# Reading a Nanobody Interface: Substitutions Against a Dyadobacter AHSA1-Type Domain

The residue to notice first is an aspartate. It sits on a target helix, puts a negative charge among mostly uncharged neighbors, and gives a binder something to pair with. Around it lie threonines, a valine and a phenylalanine on helices, a phenylalanine, a threonine and a lysine on strands, and loops with both greasy and polar groups.

The target is the activator of Hsp90 ATPase homologue 1/2-like C-terminal domain-containing protein from Dyadobacter; the sequence used may be one domain of it. The binder is a nanobody, a single antibody domain that makes its contacts through three loops, CDR1 to CDR3. Nobody has measured binding here: structures and outcomes alike come from a computer model.

Target sequence: MNDYQKHMETDQSAAVVYAALTEHIQHWWSTDLTGAAAQAGDSFTIGFGETRKTFKILEATPCTRVVWTCTKAYIDLNSLQNKGEWVGTRLVWTLDDRGENTTLTFLHEGLSPDLECYTVCEDGWNTFLASLGDYLATGKGAPFLKV

Starting binder sequence: QVQLQESGGGLVMTGGSLRLSCAVSGRTFRVFAVAWFRQAPGKEREFVSGMLRFDGSTYSADSVKDRFTISRDKTKNTVYLQMNSLKPEDTAVYYCAARVQFAYSEKEIEEGYDYWGQGTQVTVSS

Structure prediction before any mutation:
């Protein structure tokens, strides 16, 4: 499998991790966020300047699993012929509470090196998953800041 | 958080070369782009050359693109500006700057720099 994937650990409970993915996305990913991500059927849009991505929540099982699908995307990078490559991809967050820590596995189904946007999107995920890690560890992330 | 220190400035004759260095320290994993700017006496600060982290691509102002080259030493967190064929109008204080805010677009390479060095003087004499 060559789809983008990341494994993370935190001392925080699965409930805290779940809240970060459903209630506190603006604290680690981007402050340019509208909509809701709390339950299946919700939709949210997240922005990075002119870049915008919209997700629908397919599954939100407390402390266990969150799944988003990308329903709209515009990546504002001139080198891309298809600026909407994320549309139809799935973002799968799996939480495993092991008592002393929680393991978080992220899989972006459909985001692979075959896509034109892979290099910038891999860099973006590396950046913002590190931000999520900081948020979980300290209460303070490094999200993209809306002007 | 991120600190930048320029070096390598000085006096050089028209047609000469200099290499400026920018040592980047602190939370360097957050640095998305590094760029050089310059400010000549009585003028506004202007973008000279910048480099994006995600693919190493570089962008330079038209006035210098055939003469100046930005590069990076991946092992030392150091960014360079090689300046060739220097002209008196290149005389300025040169600043290194770092942007930590991720962007999907190269349109922002000239703006949004969060951290700045103290500057190094380059003087090109006739």
């Amino acid at each position: 499998m060559n789809d983008y994937q990341k494994h993370m650990e935190t001392d925080q409970s699965a409930a805290v991790v779940y809240a970060a993915l459903t209630e506190h996305i603006q604290h680690w990913w981007s402050t340019d966020l509208t909509g809701a991500a709390a339950q299946a059927g919700d939709s949210f849009t997240i922005g990075f300047g002119e870049t915008r991505k919209t997700f629908k929540i397919l599954e939100a099982t407390p402390c266990t699993r969150v799944v988003w699908t990308c329903t709209k995307a515009y990546i504002d990078l001139n080198s891309l012929q298809n600026k909407g490559e994320w549309v139809g991809t799935r973002l799968v967050w799996t939480l495993d509470d092991r008592g002393e820590n929680t393991t978080l596995t992220f899989l972006h189904e459909g985001l692979s090196p075959d896509l034109e946007c892979y290099t910038v999107c891999e860099d973006g995920w590396n950046t913002f998953l590190a931000s999520l890690g900081d948020y979980l560890a300290t209460g303070k992330g490094a999200p993209f800041l809306k002007v | 958080q991120v600190q930048l220190q320029e070096s390598g400035g000085g006096l050089v004759m028209t047609g000469g070369s200099l290499r400026l260095s920018c040592a980047v320290s602190g939370r360097t994993f957050r640095v998305f782009a590094v760029a050089w700017f310059r400010q000549a006496p009585g003028k506004e600060r202007e973008f000279v050359s910048g480099m994006l982290r995600f693919d190493g691509s570089t962008y330079s102002a038209d006035s210098v693109k055939d003469r100046f080259t930005i590069s990076r030493d991946k092992t030392k967190n150091t960014v360079y500006l090689q300046m060739n064929s220097l002209k008196p109008e290149d005389t300025a204080v040169y600043y290194c700057a770092a942007r930590v805010q991720f962007a999907y677009s190269e349109k922002e390479i000239e703006e949004g720099y969060d951290y700045w060095g103290q500057g190094t003087q380059v003087t090109v004499s006739s």

Numbering runs sequentially along each chain, so binder positions may differ from standard antibody numbering.

The aspartate is target Asp123. In the starting model, binder Arg53 in CDR2 forms a salt bridge with it, and binder Phe54 packs beside it. CDR3 supplies the rest: Gln101, Phe102, Tyr104, Ser105, Glu106 and Lys107 all touch the target. Each candidate below is compared with the running best, which at first is this starting design.

## 1. Gln101 to Phe

When Gln101 to Phe is modeled, the complex with the target is strongly destabilized. The running best stays as it is.

Gln101 is in CDR3. Its side chain packs against target Phe144 and hydrogen-bonds to the backbone of target Leu145. With Phe, the model gives no pose reliable enough to read contacts from. A likely reason is polarity: Phe could still pack against an aromatic ring, but its side chain cannot form the hydrogen bond.

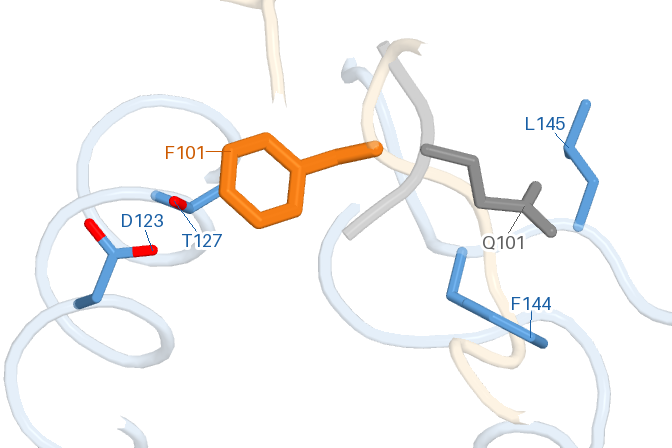
Close-up of Gln101 to Phe, old side chain gray, new one orange and target residues blue, including Phe144 and Leu145, with the variant laid onto the earlier pose. These views use one predicted model apiece and draw its polar contacts as dashes; the text follows the consensus of the predictions, so the two can differ.

## 2. Arg53 to Leu

Introducing Arg53 to Leu into the binder is predicted to decrease its affinity for the target by a large margin. The substitution is not kept.

Arg53, in CDR2, holds the salt bridge with target Asp123 and also hydrogen-bonds to target Thr127. The Leu version has no dependable pose, so its new contacts are unknown. Leu has no charge to offer Asp123, which probably contributes to the loss.

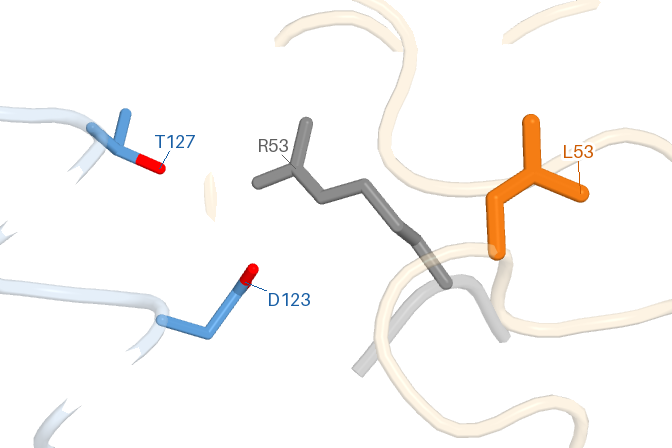
Close-up of Arg53 to Leu near target Asp123 and Thr127, with the variant laid onto the earlier pose.

## 3. Glu106 to Lys

When you put Glu106 to Lys into the binder, predicted affinity for the target falls steeply. Glu106 remains in the running best.

This CDR3 residue lies against target Asn78 and hydrogen-bonds to both its side chain and its backbone. Lys replaces a negative charge with a positive one, and the model no longer settles on a trustworthy arrangement. The charge reversal may be what this polar loop tolerates poorly.

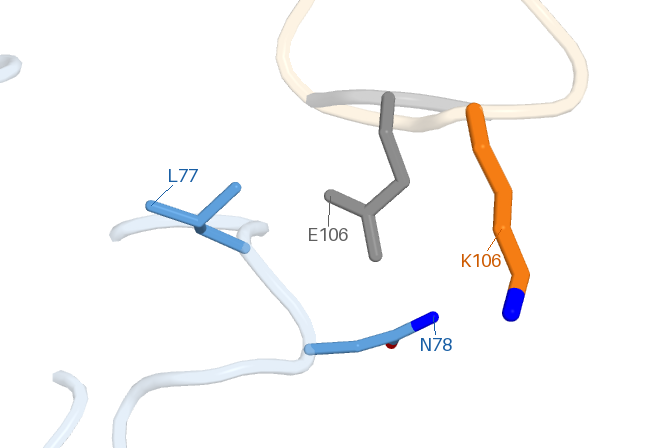
Close-up of Glu106 to Lys near target Leu77 and Asn78, with the variant laid onto the earlier pose.

## 4. Arg30 to Met, Phe102 to Ile and Tyr104 to Leu

When Arg30 to Met, Phe102 to Ile and Tyr104 to Leu are modeled together, the complex with the target is strongly destabilized. None of the three is carried forward.

Arg30, in CDR1, has no steady target contact. The two CDR3 residues do much more: Phe102 packs against target Val120, Asp123, Gly124 and Phe128, while Tyr104 covers Phe48, Thr51, Ile75 and Val120 and hydrogen-bonds to Lys53. The new pose is too uncertain to interpret. Losing two aromatic rings at once is a plausible cause, but the trio cannot show which substitution matters most.

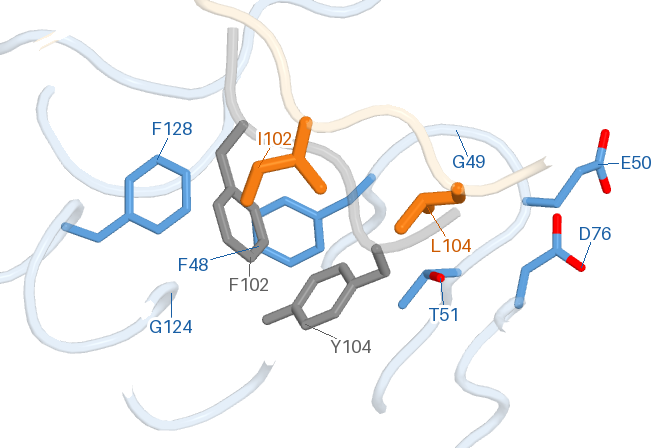
Close-up of Phe102 to Ile and Tyr104 to Leu near target residues including Phe48, Thr51, Gly124 and Phe128, with the variant laid onto the earlier pose.

## 5. Tyr113 to Met

Introducing Tyr113 to Met into the binder is predicted to increase its affinity for the target by a large margin. Met113 joins the running best.

Position 113 is in CDR3 but has no steady target contact, either as Tyr or as Met. Elsewhere, the model loses the hydrogen bond from Ser105 to the backbone of target Asp76, along with Glu106's packing against Asn78 and its hydrogen bond to that residue's backbone. The listed contacts therefore do not explain the gain. An effect within the binder is possible, but the model does not show one.

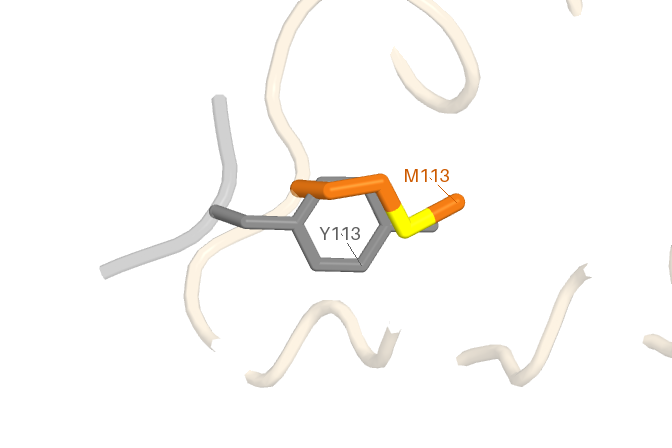
Close-up of Tyr113 to Met; no target residue is close enough to be drawn.

## 6. Phe54 to Tyr

When you put Phe54 to Tyr into the binder, predicted affinity for the target rises clearly. Tyr54 is carried forward alongside Met113.

This CDR2 side chain packs against target Thr119, Val120 and Asp123 both before and after. Tyr keeps the aromatic ring and adds a polar hydroxyl, which may suit a patch that mixes a valine with polar residues. Binder Phe32, in CDR1, also gains packing against Asp123.

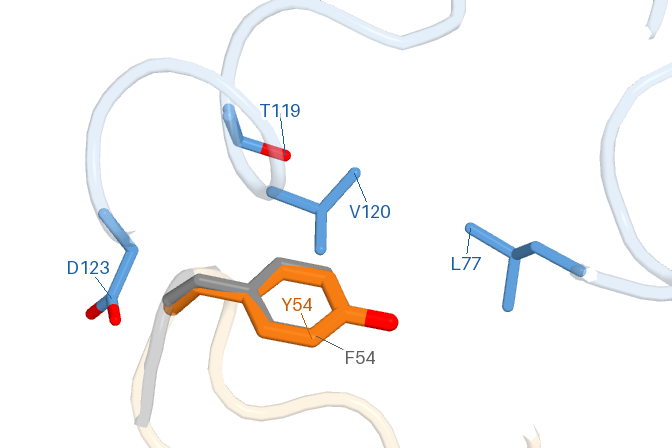
Close-up of Phe54 to Tyr near target Leu77, Thr119, Val120 and Asp123.

## 7. Tyr54 to Ile, Tyr104 to Asn and Glu106 to Trp

When Tyr54 to Ile, Tyr104 to Asn and Glu106 to Trp are modeled together, the complex with the target is strongly destabilized. The running best is unchanged.

Before the change, Tyr54 packs against Thr119, Val120 and Asp123, and Tyr104 holds its broad patch and its hydrogen bond to Lys53. Glu106 now makes only slight contact with Asn78. Afterward there is no pose to rely on. Two aromatic side chains disappear together, a reasonable suspect, though the result cannot be divided among the three substitutions.

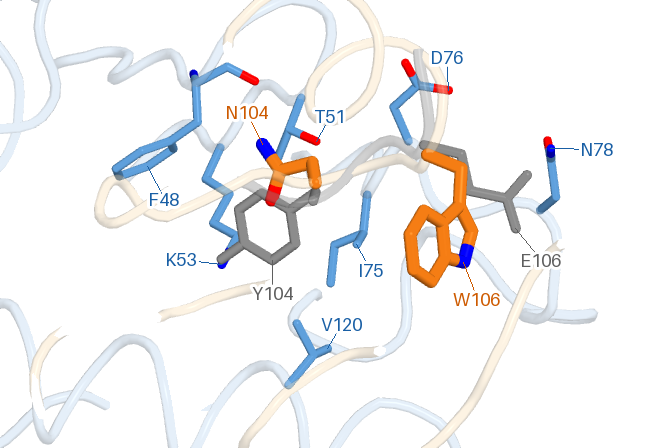
Close-up of Tyr104 to Asn and Glu106 to Trp near target residues including Phe48, Lys53, Ile75 and Asn78, with the variant laid onto the earlier pose.

## 8. Ala103 to Leu

Introducing Ala103 to Leu into the binder is predicted to decrease its affinity for the target sharply. Ala103 stays.

Ala103 sits in CDR3 between two major contact residues but has no steady contact of its own. Leu gains only a faint touch on target Val120. Phe32 shifts its packing from Asp123 to Thr127, while Gln101 and Ser105 gain hydrogen bonds to the backbones of Leu145 and Asp76. Those gains do not match the poor result; the extra bulk may disturb the loop.

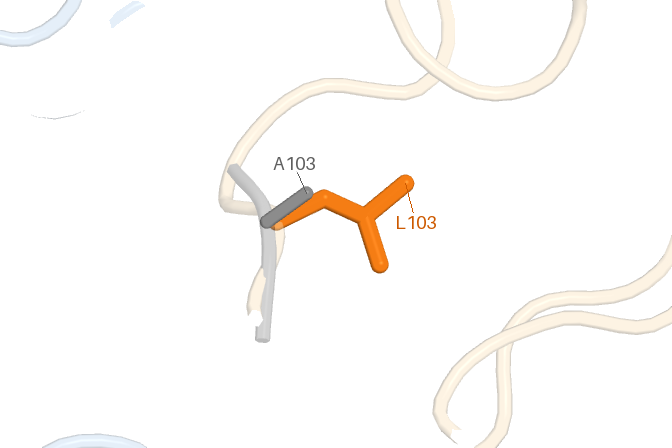
Close-up of Ala103 to Leu; no target residue is close enough to be drawn.

## 9. Tyr54 to Leu

When you put Tyr54 to Leu into the binder, predicted affinity for the target falls steeply. Tyr54 remains.

Tyr54 packs against Thr119, Val120 and Asp123; Leu keeps only Asp123. Phe32 also loses its packing against Asp123. Leu is greasy but lacks an aromatic ring, and the smaller contact patch probably reflects that.

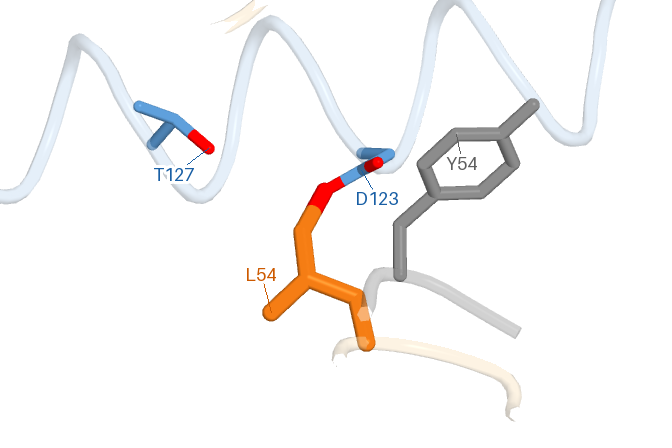
Close-up of Tyr54 to Leu near target Asp123 and Thr127, with the old binder laid onto the new pose.

## 10. Val34 to Met, Arg53 to Trp and Glu108 to Phe

When Val34 to Met, Arg53 to Trp and Glu108 to Phe are modeled together, the complex with the target is essentially unaffected. The running best stays, without these substitutions.

Val34, in CDR1, has no steady contact before or after. Trp53 loses Arg53's salt bridge and hydrogen bond, and Phe108, in CDR3, loses Glu108's light touch on Phe48, Gly49 and Phe144. Ser105 also stops packing against Asp76. In return, Arg30 hydrogen-bonds to Thr127, and Tyr104 and Glu106 pack against Leu77. These gains may offset the losses, but the separate effects remain hidden.

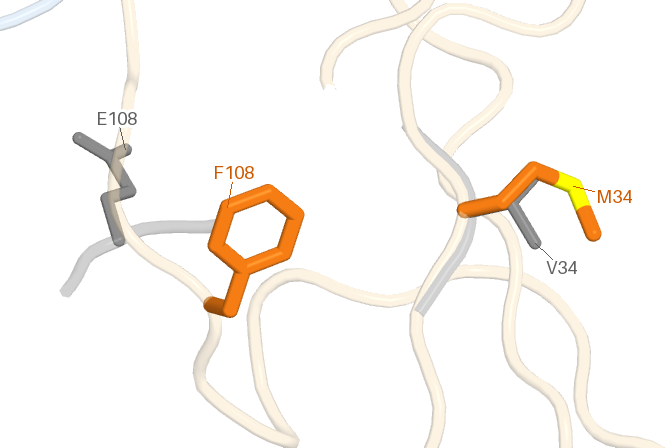
Close-up of Glu108 to Phe and Val34 to Met, with the old binder laid onto the new pose; no target residue is close enough to be drawn.

## 11. Glu108 to Val

Introducing Glu108 to Val into the binder is predicted to decrease its affinity for the target clearly. Glu108 stays for now.

Val108 loses the slight contact Glu108 had with Phe48, Gly49 and Phe144. Phe32 leaves Asp123 and Ser105 leaves Asp76, while Gln101 gains packing against Phe144 and a hydrogen bond to the backbone of Leu145, and Glu106 reaches Leu77. With contacts moving both ways, the tally does not settle the cause.

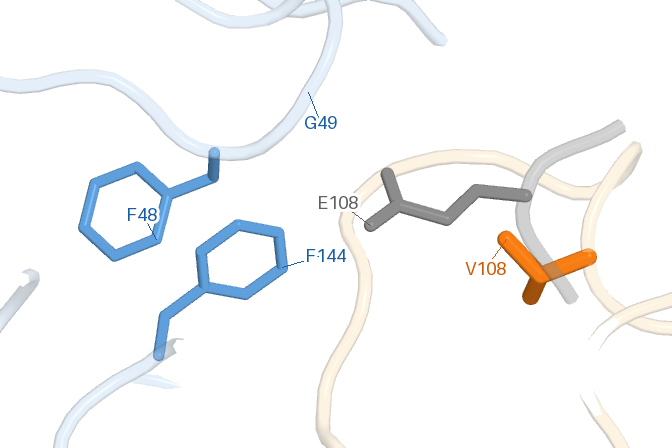
Close-up of Glu108 to Val near target Phe48, Gly49 and Phe144.

## 12. Glu108 to Met

When you put Glu108 to Met into the binder, predicted affinity for the target falls steeply. The running best is untouched.

Met108 packs against target Phe144, a firmer contact than Glu108 makes, and Gln101 again hydrogen-bonds to the backbone of Leu145. Phe32 loses Asp123, however, and Ser105 loses Asp76. The contacts do not explain why the drop is so large. They do show that a new greasy contact need not bring a predicted benefit.

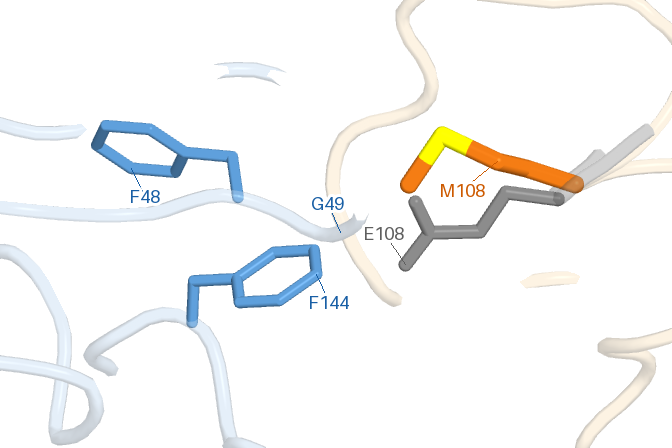
Close-up of Glu108 to Met near target Phe48, Gly49 and Phe144.

## 13. Tyr104 to His

When Tyr104 to His is modeled, the complex with the target is strongly destabilized. Tyr104 is retained.

Tyr104 packs against Phe48, Thr51, Ile75 and Val120 and hydrogen-bonds to Lys53. His yields no pose worth interpreting. It is aromatic too, but smaller and more polar, so it may cover this largely greasy patch less well.

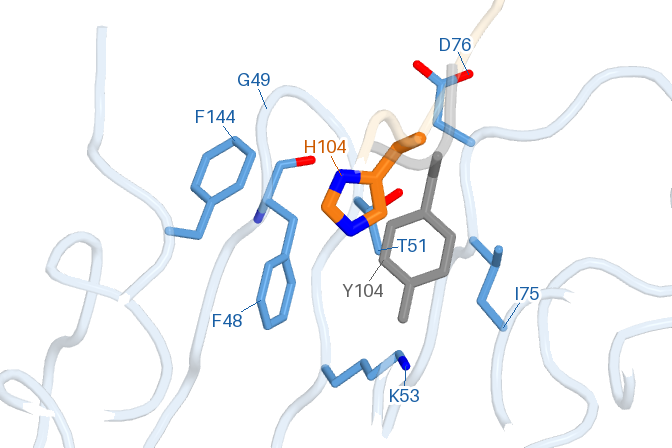
Close-up of Tyr104 to His near target residues including Phe48, Thr51, Lys53 and Ile75, with the variant laid onto the earlier pose.

## 14. Phe29 to Asp, Val100 to Thr and Glu108 to Phe

Introducing Phe29 to Asp, Val100 to Thr and Glu108 to Phe together into the binder is predicted to increase its affinity for the target clearly. All three join the running best.

Positions 29, in CDR1, and 100, in CDR3, have no steady target contact before or after, and Phe108 loses Glu108's light touch. The gains lie elsewhere: Phe32 packs against Thr127, Gln101 against Phe144 and Tyr104 against Leu77, while Ser105 leaves Asp76. The added packing may help, but no single substitution can claim the credit.

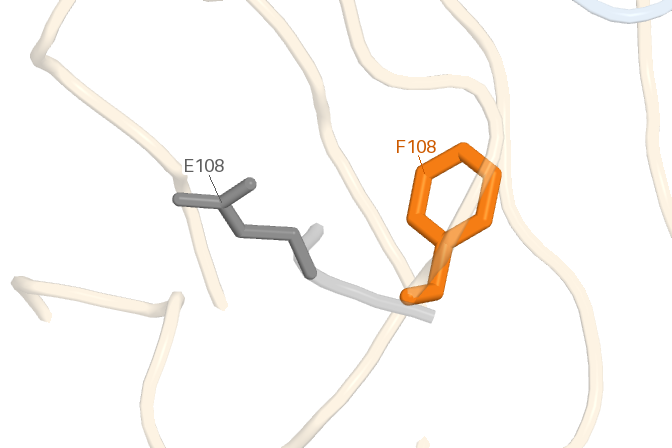
Close-up of Glu108 to Phe, with the old binder laid onto the new pose; no target residue is close enough to be drawn.

## 15. Arg30 to Tyr, Phe32 to Met and Tyr54 to Asn

When you put Arg30 to Tyr, Phe32 to Met and Tyr54 to Asn into the binder together, predicted affinity for the target falls steeply. None is kept.

Tyr30 gains a hydrogen bond to target Asp134. Met32 keeps only a weak hold on Asp123 and Thr127, and Asn54 retains Asp123 but loses Thr119 and Val120. Fewer aromatic contacts could outweigh the new bond, although the three effects cannot be separated.

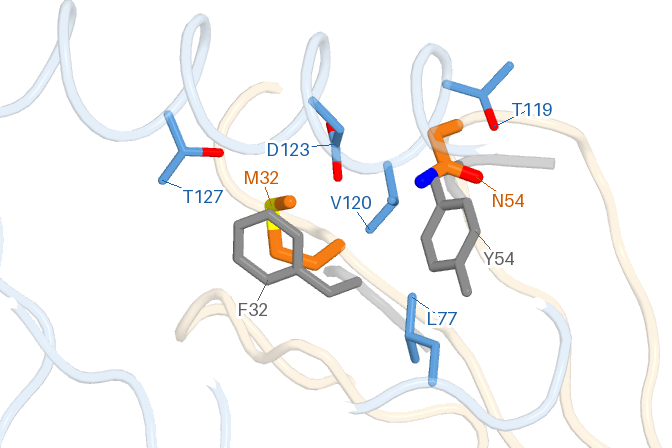
Close-up of Tyr54 to Asn and Phe32 to Met near target Leu77, Thr119, Val120, Asp123 and Thr127.

## The best design

The overall best is candidate 14, predicted to be far better than the start. It carries Phe29 to Asp, Phe54 to Tyr, Val100 to Thr, Glu108 to Phe and Tyr113 to Met.

Final binder sequence: QVQLQESGGGLVMTGGSLRLSCAVSGRTDRVFAVAWFRQAPGKEREFVSGMLRYDGSTYSADSVKDRFTISRDKTKNTVYLQMNSLKPEDTAVYYCAARTQFAYSEKFIEEGMDYWGQGTQVTVSS

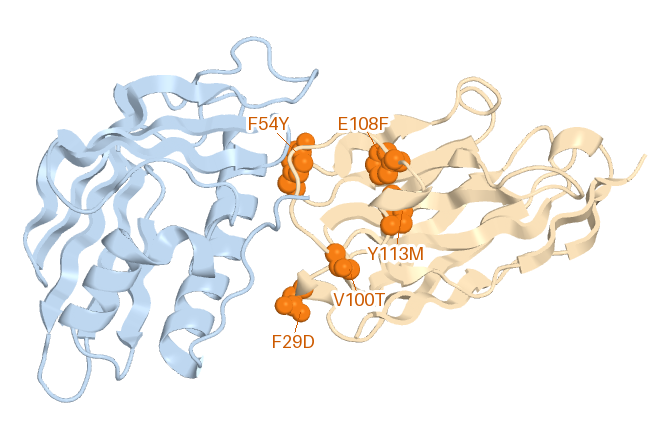
The whole final complex, target pale blue and binder pale orange, with the side chains that differ from the start as orange spheres.

## What this target wants from a binder

The predictions favor an aromatic cluster around Asp123. Tyr fits best of the side chains tried at position 54: it does better than Phe, and Leu does far worse. Phe102 and Phe32 also pack here, but their replacements were tested only in groups, so their individual value is less certain.

Position 104 favors Tyr, which combines broad packing with a hydrogen bond to Lys53; His alone is strongly disfavored. Arg53 pairs with Asp123, and Leu there fares badly. Trp appears tolerable, but only in a trio, so the charge may not be indispensable.

At the loop edge, the predictions favor Gln101 beside Phe144 and a negatively charged Glu106, which in the final model hydrogen-bonds to Ser79 and to the backbones of Asn78 and Ser79. Avoid Phe at 101, Lys at 106 and added bulk at 103.

Positions with little or no target contact still matter. Met at 113 is strongly favored over Tyr. At 108, Val and Met are disfavored, while Phe appears only in combinations, one neutral and one favorable. Judge a substitution by the whole predicted complex, since a gained contact alone is a poor guide.